# Substitutions in a minibinder against a Streptomyces DUF6082 protein

The target was a DUF6082 family protein from Streptomyces, or possibly one domain of it.

Target sequence: MKTAHATLILAAVGAIGVGLSHRHHRQQLDLQAVAMHQAWLQEAVNSPKLQELWATAQGELSAEEHVDLWQANRVIAFLCAKFRVGLLTKDSLRVQARHVMKVPVGRRYWEIFGAFREEEATDSVTRRFNAIMNDEYAAVSGSDALAA

Starting minibinder: SDDDDDEGLSFEEKYKKFRKKLLKELLKVTKKNLKKVKKGDSKKDLRKAIRKDYRPLSEHLPPSYVHGLLQKSPKQLEKIYKEHIKIIKELLA

Predicted structure:
């Protein structure tokens, strides 16, 4: 009886240790993926050579407007990444989305590219993110009409 | 699995590998789409190809990038793709 209990306890401790190690490893991989993505987006904003790529594809946006909207893209991409890895709940994302949409450049970004982001979404998490952003865009845009 | 290959590398070294892989994929997609323009694919088919081929990269591209490509004529796309291939090769050099 005691030997069987000790064996079960050791097996349980071992299984918990392996499970915690796997969860920690996946969390570190997720954080690294977010960091790689953010480092790339930072380079994409600051690199003259990459800016040549963006300039030839950006359409009718002025260079100044493009820089402002690209910075808004960095903020919104970061929110999406945090939401994807579980660092934001639905409720906390909604608060952050509201803040983004209260800033004129954030509203302008979503006005121009929101539909495109919805169109290009390929997974449910991204679609849920976009739905929350759309809700807050609509809510704030009604109020902003009075300021214009 | 793939992350085990990166064990022992600094963040900067891991970023350089990530960046290189990303730029190589962007080059591949751009070359693929240039071939479709040169074959005389219709504007409608070129737009479908852009959406399909750039989709795996969409998180790493500004929305203005694909959005802008979708607004171009086939002649404009050919010029843009050739220029992009040149720039991407320089970035990889």

All structures and effects described here are model predictions, and none was tested by experiment.

## 1. E59Q

The first variant replaced E59, in the binder's second helix, which only grazed target H37. It was predicted to bind about as tightly as the parent sequence (the best design so far, here the starting one), and was set aside. Glutamine made the same faint contact, suggesting that the negative charge mattered little in this design.

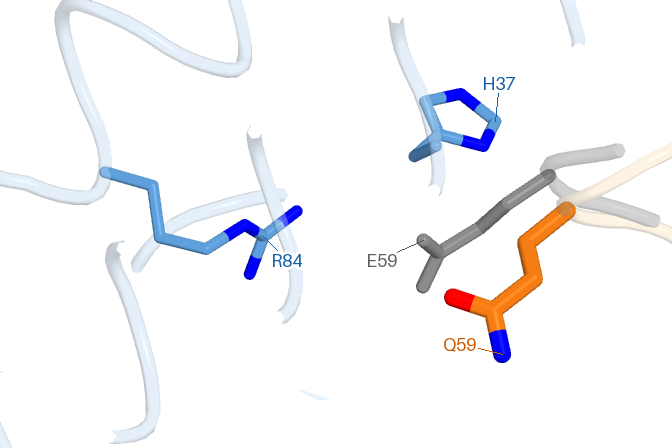
E59Q is shown near target H37 and R84, with the old side chain gray, the new one orange and target residues blue. In every panel, a dashed line is a polar contact in that particular model; the description keeps to bonds found in a majority of the models.

## 2. R19F

In the binder's first helix, R19 lay against target W40 and E43 and formed a salt bridge with the latter. With phenylalanine there, the variant was predicted to bind far more weakly and was discarded. No reliable bound structure emerged. An aromatic ring might suit a neighboring tryptophan, but it cannot pair with a carboxylate, so losing the salt bridge was a plausible cause.

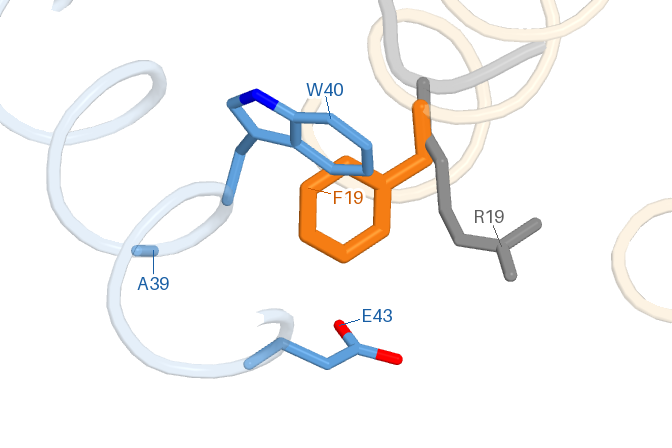
R19F is shown with target A39, W40 and E43.

## 3. L22V

One turn along the same helix, binder L22 also rested on target W40. Shortening it to valine left predicted binding essentially unchanged, and leucine stayed. Valine still reached W40, although binder H67 lost contact with target F113. A smaller hydrophobic side chain apparently sufficed here.

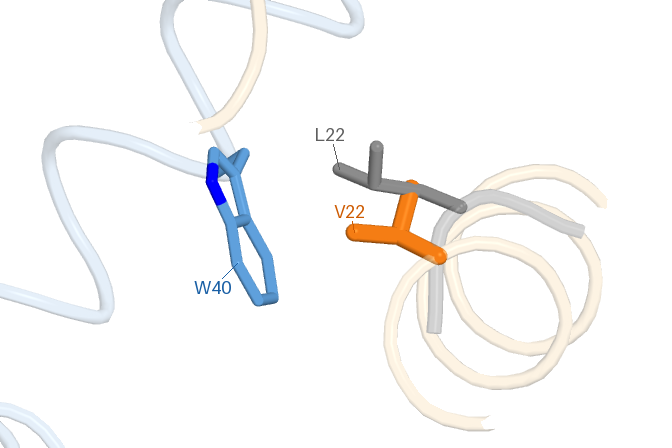
L22V is shown beside target W40.

## 4. E83S

E83, in the binder's fourth helix, had no consistent contact with the target. The serine variant was predicted to bind much like the parent sequence and was not kept. Serine found no steady partner either. Elsewhere, binder H60 settled against target H37 while binder P63 left target F116, with no evident net effect.

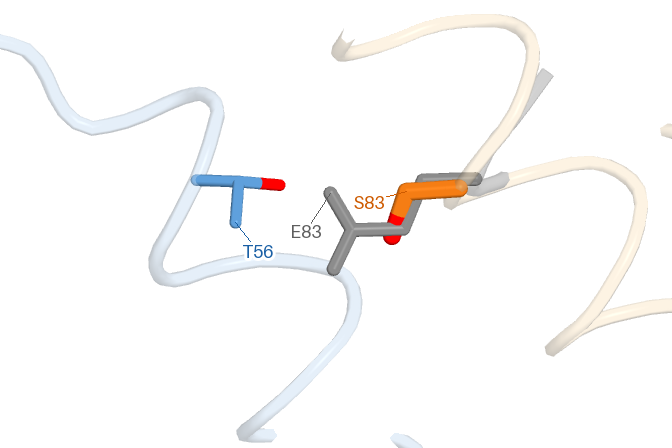
E83S is shown near target T56.

## 5. E90Y

Near the binder's C terminus, E90 formed a salt bridge with target K49. Substituting tyrosine made no clear difference to predicted binding, so glutamate remained. The tyrosine lay against K49, and contact with the lysine's hydrocarbon chain may have offset the lost charge pair.

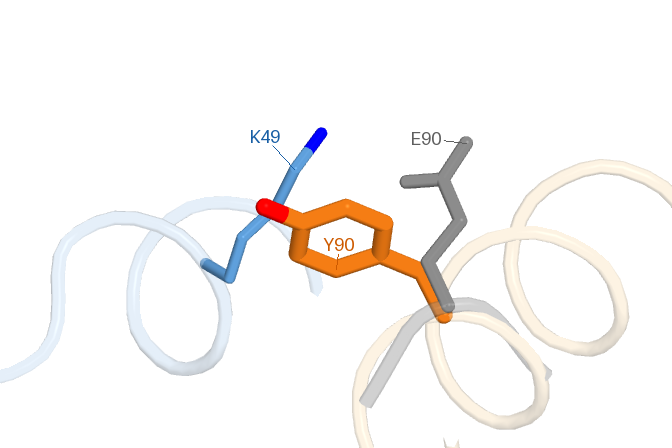
E90Y is shown beside target K49.

## 6. H67M

H67, in the binder's third helix, leaned on target F113. The methionine variant was predicted to bind more tightly and became the parent sequence.

Methionine contacted both F113 and F116 of the target. Being nonpolar and flexible, it probably fitted these aromatic rings better than the polar, rigid imidazole had. Binder E59 also gained a salt bridge with target R84, and binder H60 came to rest on target H37, so part of the benefit may have been indirect.

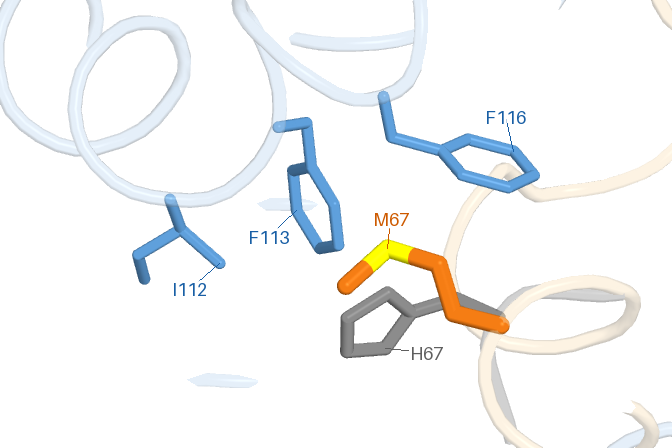
H67M is shown with target I112, F113 and F116.

## 7. R55P

In the parent sequence, now carrying M67, R55 of the second helix lay against target T122. Proline at this position was predicted to make the binder bind more weakly, and it was rejected. It only brushed target E120, and binder R51 lost its salt bridge to that residue. Proline lacks both arginine's reach and a backbone NH, so it may have disturbed the helix as well as removing a contact.

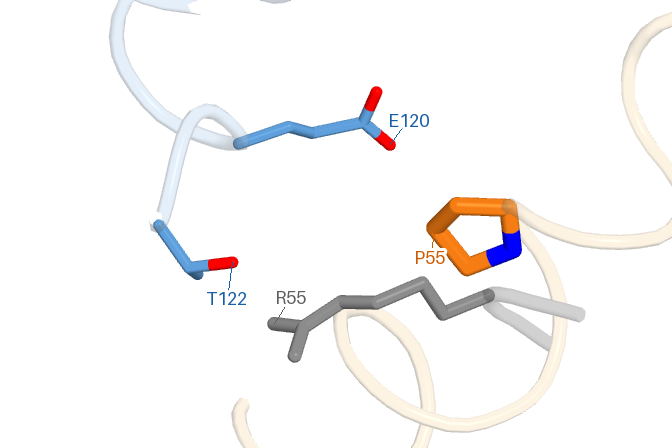
R55P is shown with target E120 and T122.

## 8. F18M

F18, in the binder's first helix, touched target M36 and W40. Exchanging it for methionine gave a variant predicted to bind more tightly, and the substitution was carried forward alongside H67M.

M18 touched only M36. Binder F11 also lost contact with target A39, binder K14 with target M36, and binder H60 lost its hydrogen bond to target H37. These losses did not explain the gain, though a flexible side chain may have let the helix sit more comfortably.

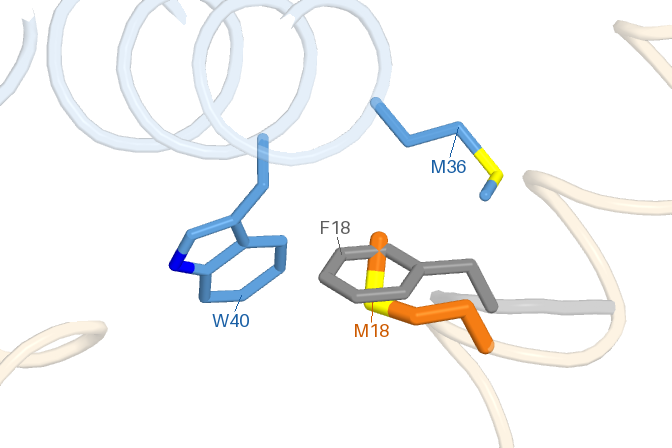
F18M is shown with target M36 and W40.

## 9. S64K

S64, in the binder's third helix, hydrogen-bonded to target H66 and touched target F113. The lysine variant was predicted to bind more weakly than the parent sequence and was dropped.

Lysine bonded instead to the backbone of target I112 and lay across F113 and F116. Binder L26 gained contact with target W54, but binder R55, V66 and M67 lost contact with target T122, F116 and F113, respectively. The long side chain probably displaced its neighbors from a site better suited to a small residue.

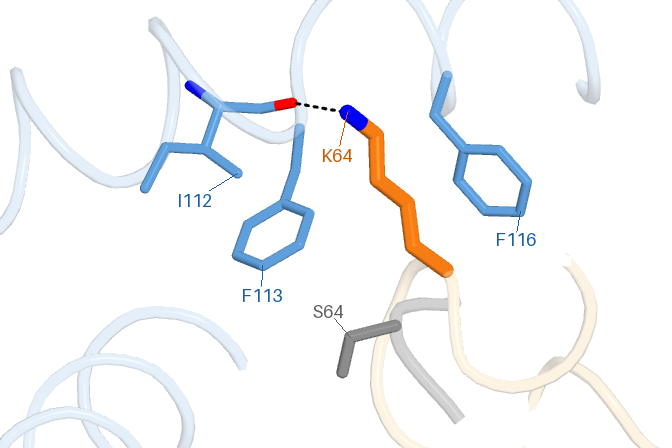
S64K is shown with target I112, F113 and F116, with the old binder superimposed on the new pose.

## 10. K14S

Binder K14, in the first helix, donated a hydrogen bond to target Q32. Predicted binding held roughly steady with serine in its place, and the parent sequence was retained. Serine only skimmed target Q32 and M36, which suggested that the hydrogen bond had contributed little.

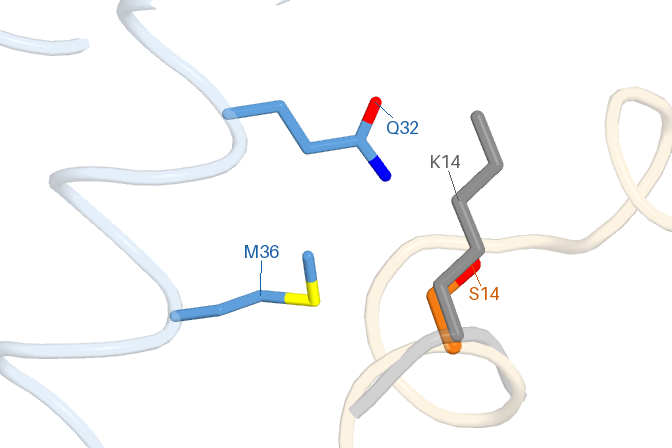
K14S is shown with target Q32 and M36.

## 11. Y65R

Y65, in the binder's third helix, sat against target W54 and A57. With arginine substituted, the binder was predicted to bind far more weakly, so tyrosine stayed. Arginine retained only the W54 contact, while binder H60 came away from target W40 and binder P63 from target N73. A flexible, charged side chain was probably a poor replacement for a ring on this nonpolar surface.

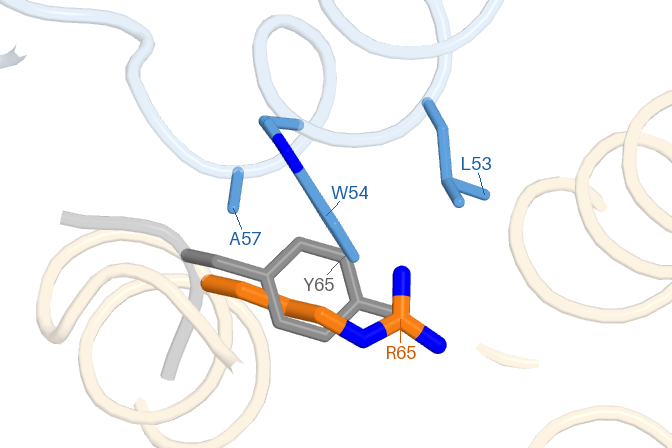
Y65R is shown with target L53, W54 and A57.

## 12. L91T

At the end of the binder's fourth helix, L91 contacted target K49 and L50. The threonine variant was predicted to bind comparably to the parent sequence and was not adopted. Threonine scarcely reached either residue, implying that this edge of the interface carried little load.

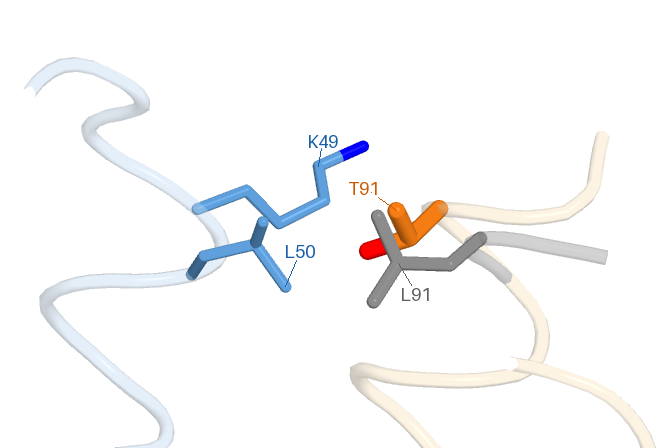
L91T is shown with target K49 and L50.

## 13. R19N

This variant put asparagine in place of binder R19, which touched target W40 and formed the salt bridge with target E43. It was predicted to bind much more weakly and was rejected. Asparagine still met W40 but no longer engaged E43. Binder Y15 moved against E43, and binder H60 lost contact with W40. As with phenylalanine, the likely deficit was arginine's long, positively charged side chain.

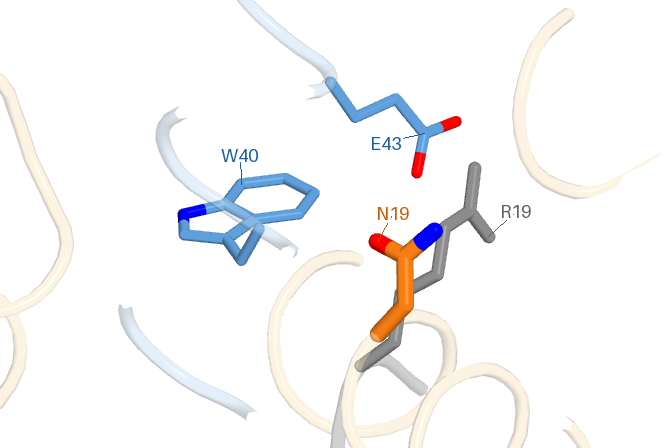
R19N is shown with target W40 and E43.

## 14. M67Y

Binder M67, lying on target F113 and F116, was next replaced by tyrosine. The resulting variant was predicted to bind far more weakly, and methionine was retained.

Tyrosine touched both phenylalanines and also target I112, while binder H60 lost contact with target H37. Broader contact therefore did not mean a better fit. Since histidine and tyrosine both fared worse than methionine, the site seemed to prefer a pliable nonpolar chain to a rigid ring bearing a polar group.

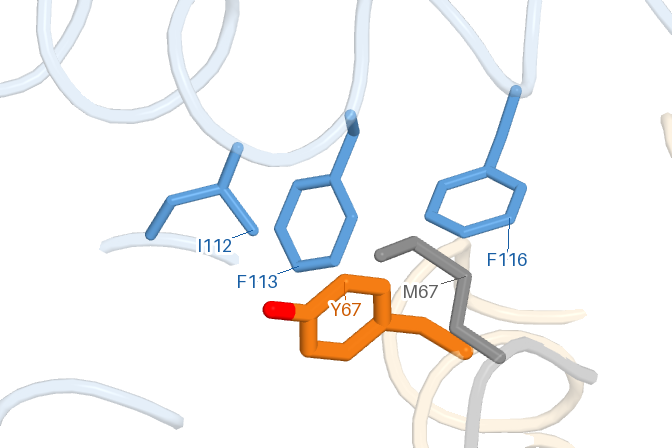
M67Y is shown with target I112, F113 and F116.

## 15. I80H

I80, in the binder's fourth helix, made only marginal contact with target T56. Histidine gave a variant predicted to bind more weakly, which was discarded. It had no stable target partner, and binder R55 and P63 lost contact with target T122 and N73, respectively. The local contacts explained little, but isoleucine may have helped hold the binder's helices in place.

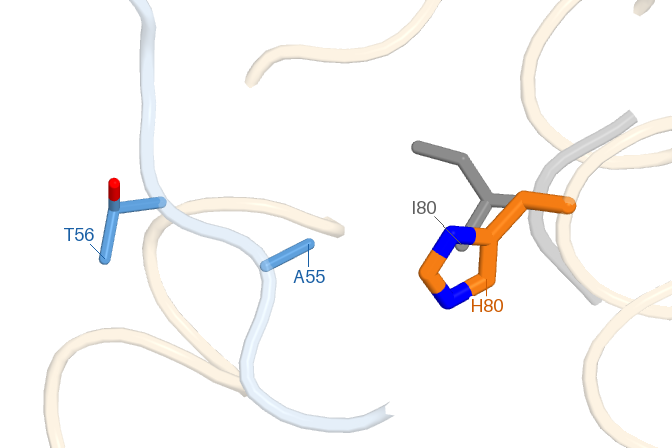
I80H is shown near target A55 and T56.

## 16. E7Q

E7 lay in the binder's acidic N-terminal loop, without lasting target contact. Neutralizing it to glutamine left predicted binding about the same, and the substitution was not kept. Glutamine also had no steady partner, and a new contact between binder K72 and target A57 brought no apparent benefit.

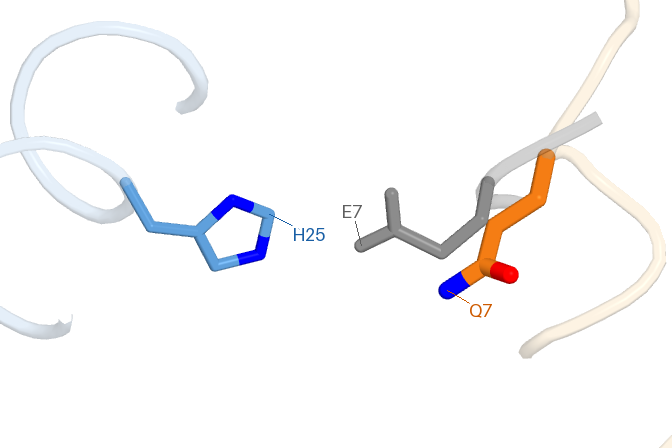
E7Q is shown with target H25.

## 17. R19D

Here aspartate replaced binder R19, the partner of target W40 and E43. The variant was predicted to bind far more weakly than the parent sequence, which was kept. The bound structure could not be modelled with confidence. Aspartate may have repelled E43, but the neutral replacements had also fared very poorly, so the shared cause was probably the loss of arginine's reach and charge.

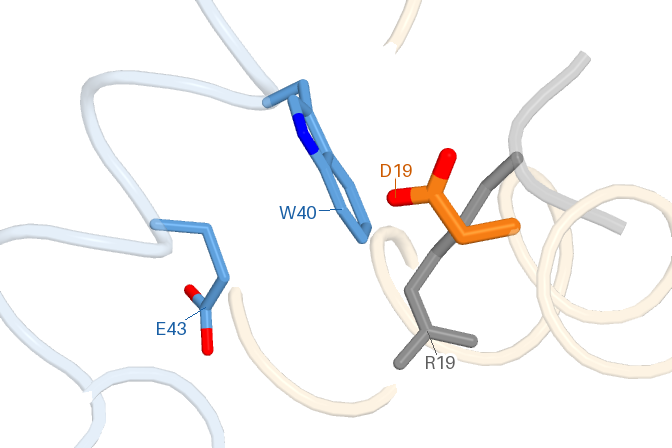
R19D is shown with target W40 and E43.

## 18. L69A

L69, in the binder's third helix, rested on target A57. Trimmed to alanine, the binder was predicted to bind more tightly, and the substitution was kept. Alanine made no persistent target contact, so the contacts did not account for the improvement. Removing bulk may have eased the fit of the neighboring residues, and alanine also favors a helical backbone.

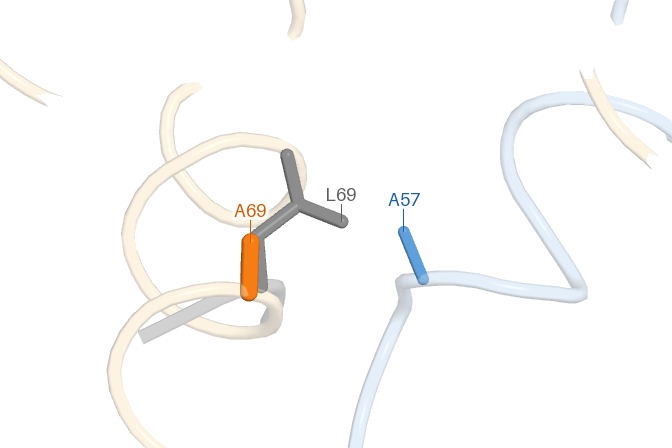
L69A is shown beside target A57.

## The final design and the target's preferences

The best design combined F18M, H67M and L69A. It was predicted to bind far more tightly than the starting minibinder, with a confidently modelled interface.

Final minibinder: SDDDDDEGLSFEEKYKKMRKKLLKELLKVTKKNLKKVKKGDSKKDLRKAIRKDYRPLSEHLPPSYVMGALQKSPKQLEKIYKEHIKIIKELLA

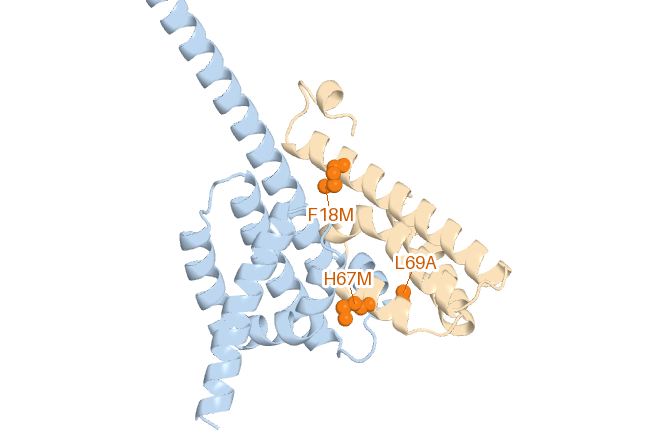
The whole final complex is shown with the target pale blue, the binder pale orange and the side chains that differ from the start as orange spheres.

Along the binder's first helix, the predictions favored arginine at position 19, lying on target W40 and paired with target E43. Aromatic, neutral polar and acidic replacements were all strongly disfavored. Binder Y15 engaged the same target residues, while methionine was preferred to phenylalanine at position 18, against target M36.

In the third helix, the predictions favored tyrosine at position 65, against target L53 and W54, and flexible, nonpolar methionine at 67, against target F113 and F116. Small side chains were preferred at 64, where serine bonded to target H66, and at 69. Binder L61, P62, P63 and V66 completed this largely hydrophobic patch, although they were never varied.

In the second helix, binder R51 and R55 paired with target E119 and E120, and proline at 55 was disfavored. In the fourth, binder H84, I87 and I88 covered target L53 but went untested, and isoleucine was preferred to histidine at 80. Binder positions 7, 14, 22, 59, 83, 90 and 91 each tolerated the substitution tried.

Overall, the predictions favored preserving the charge pair with target E43 and fitting the target's aromatic surfaces without crowding them. They argued against a long, charged side chain at binder position 64 or 65 and against tyrosine at 67, even where a substitution added contacts.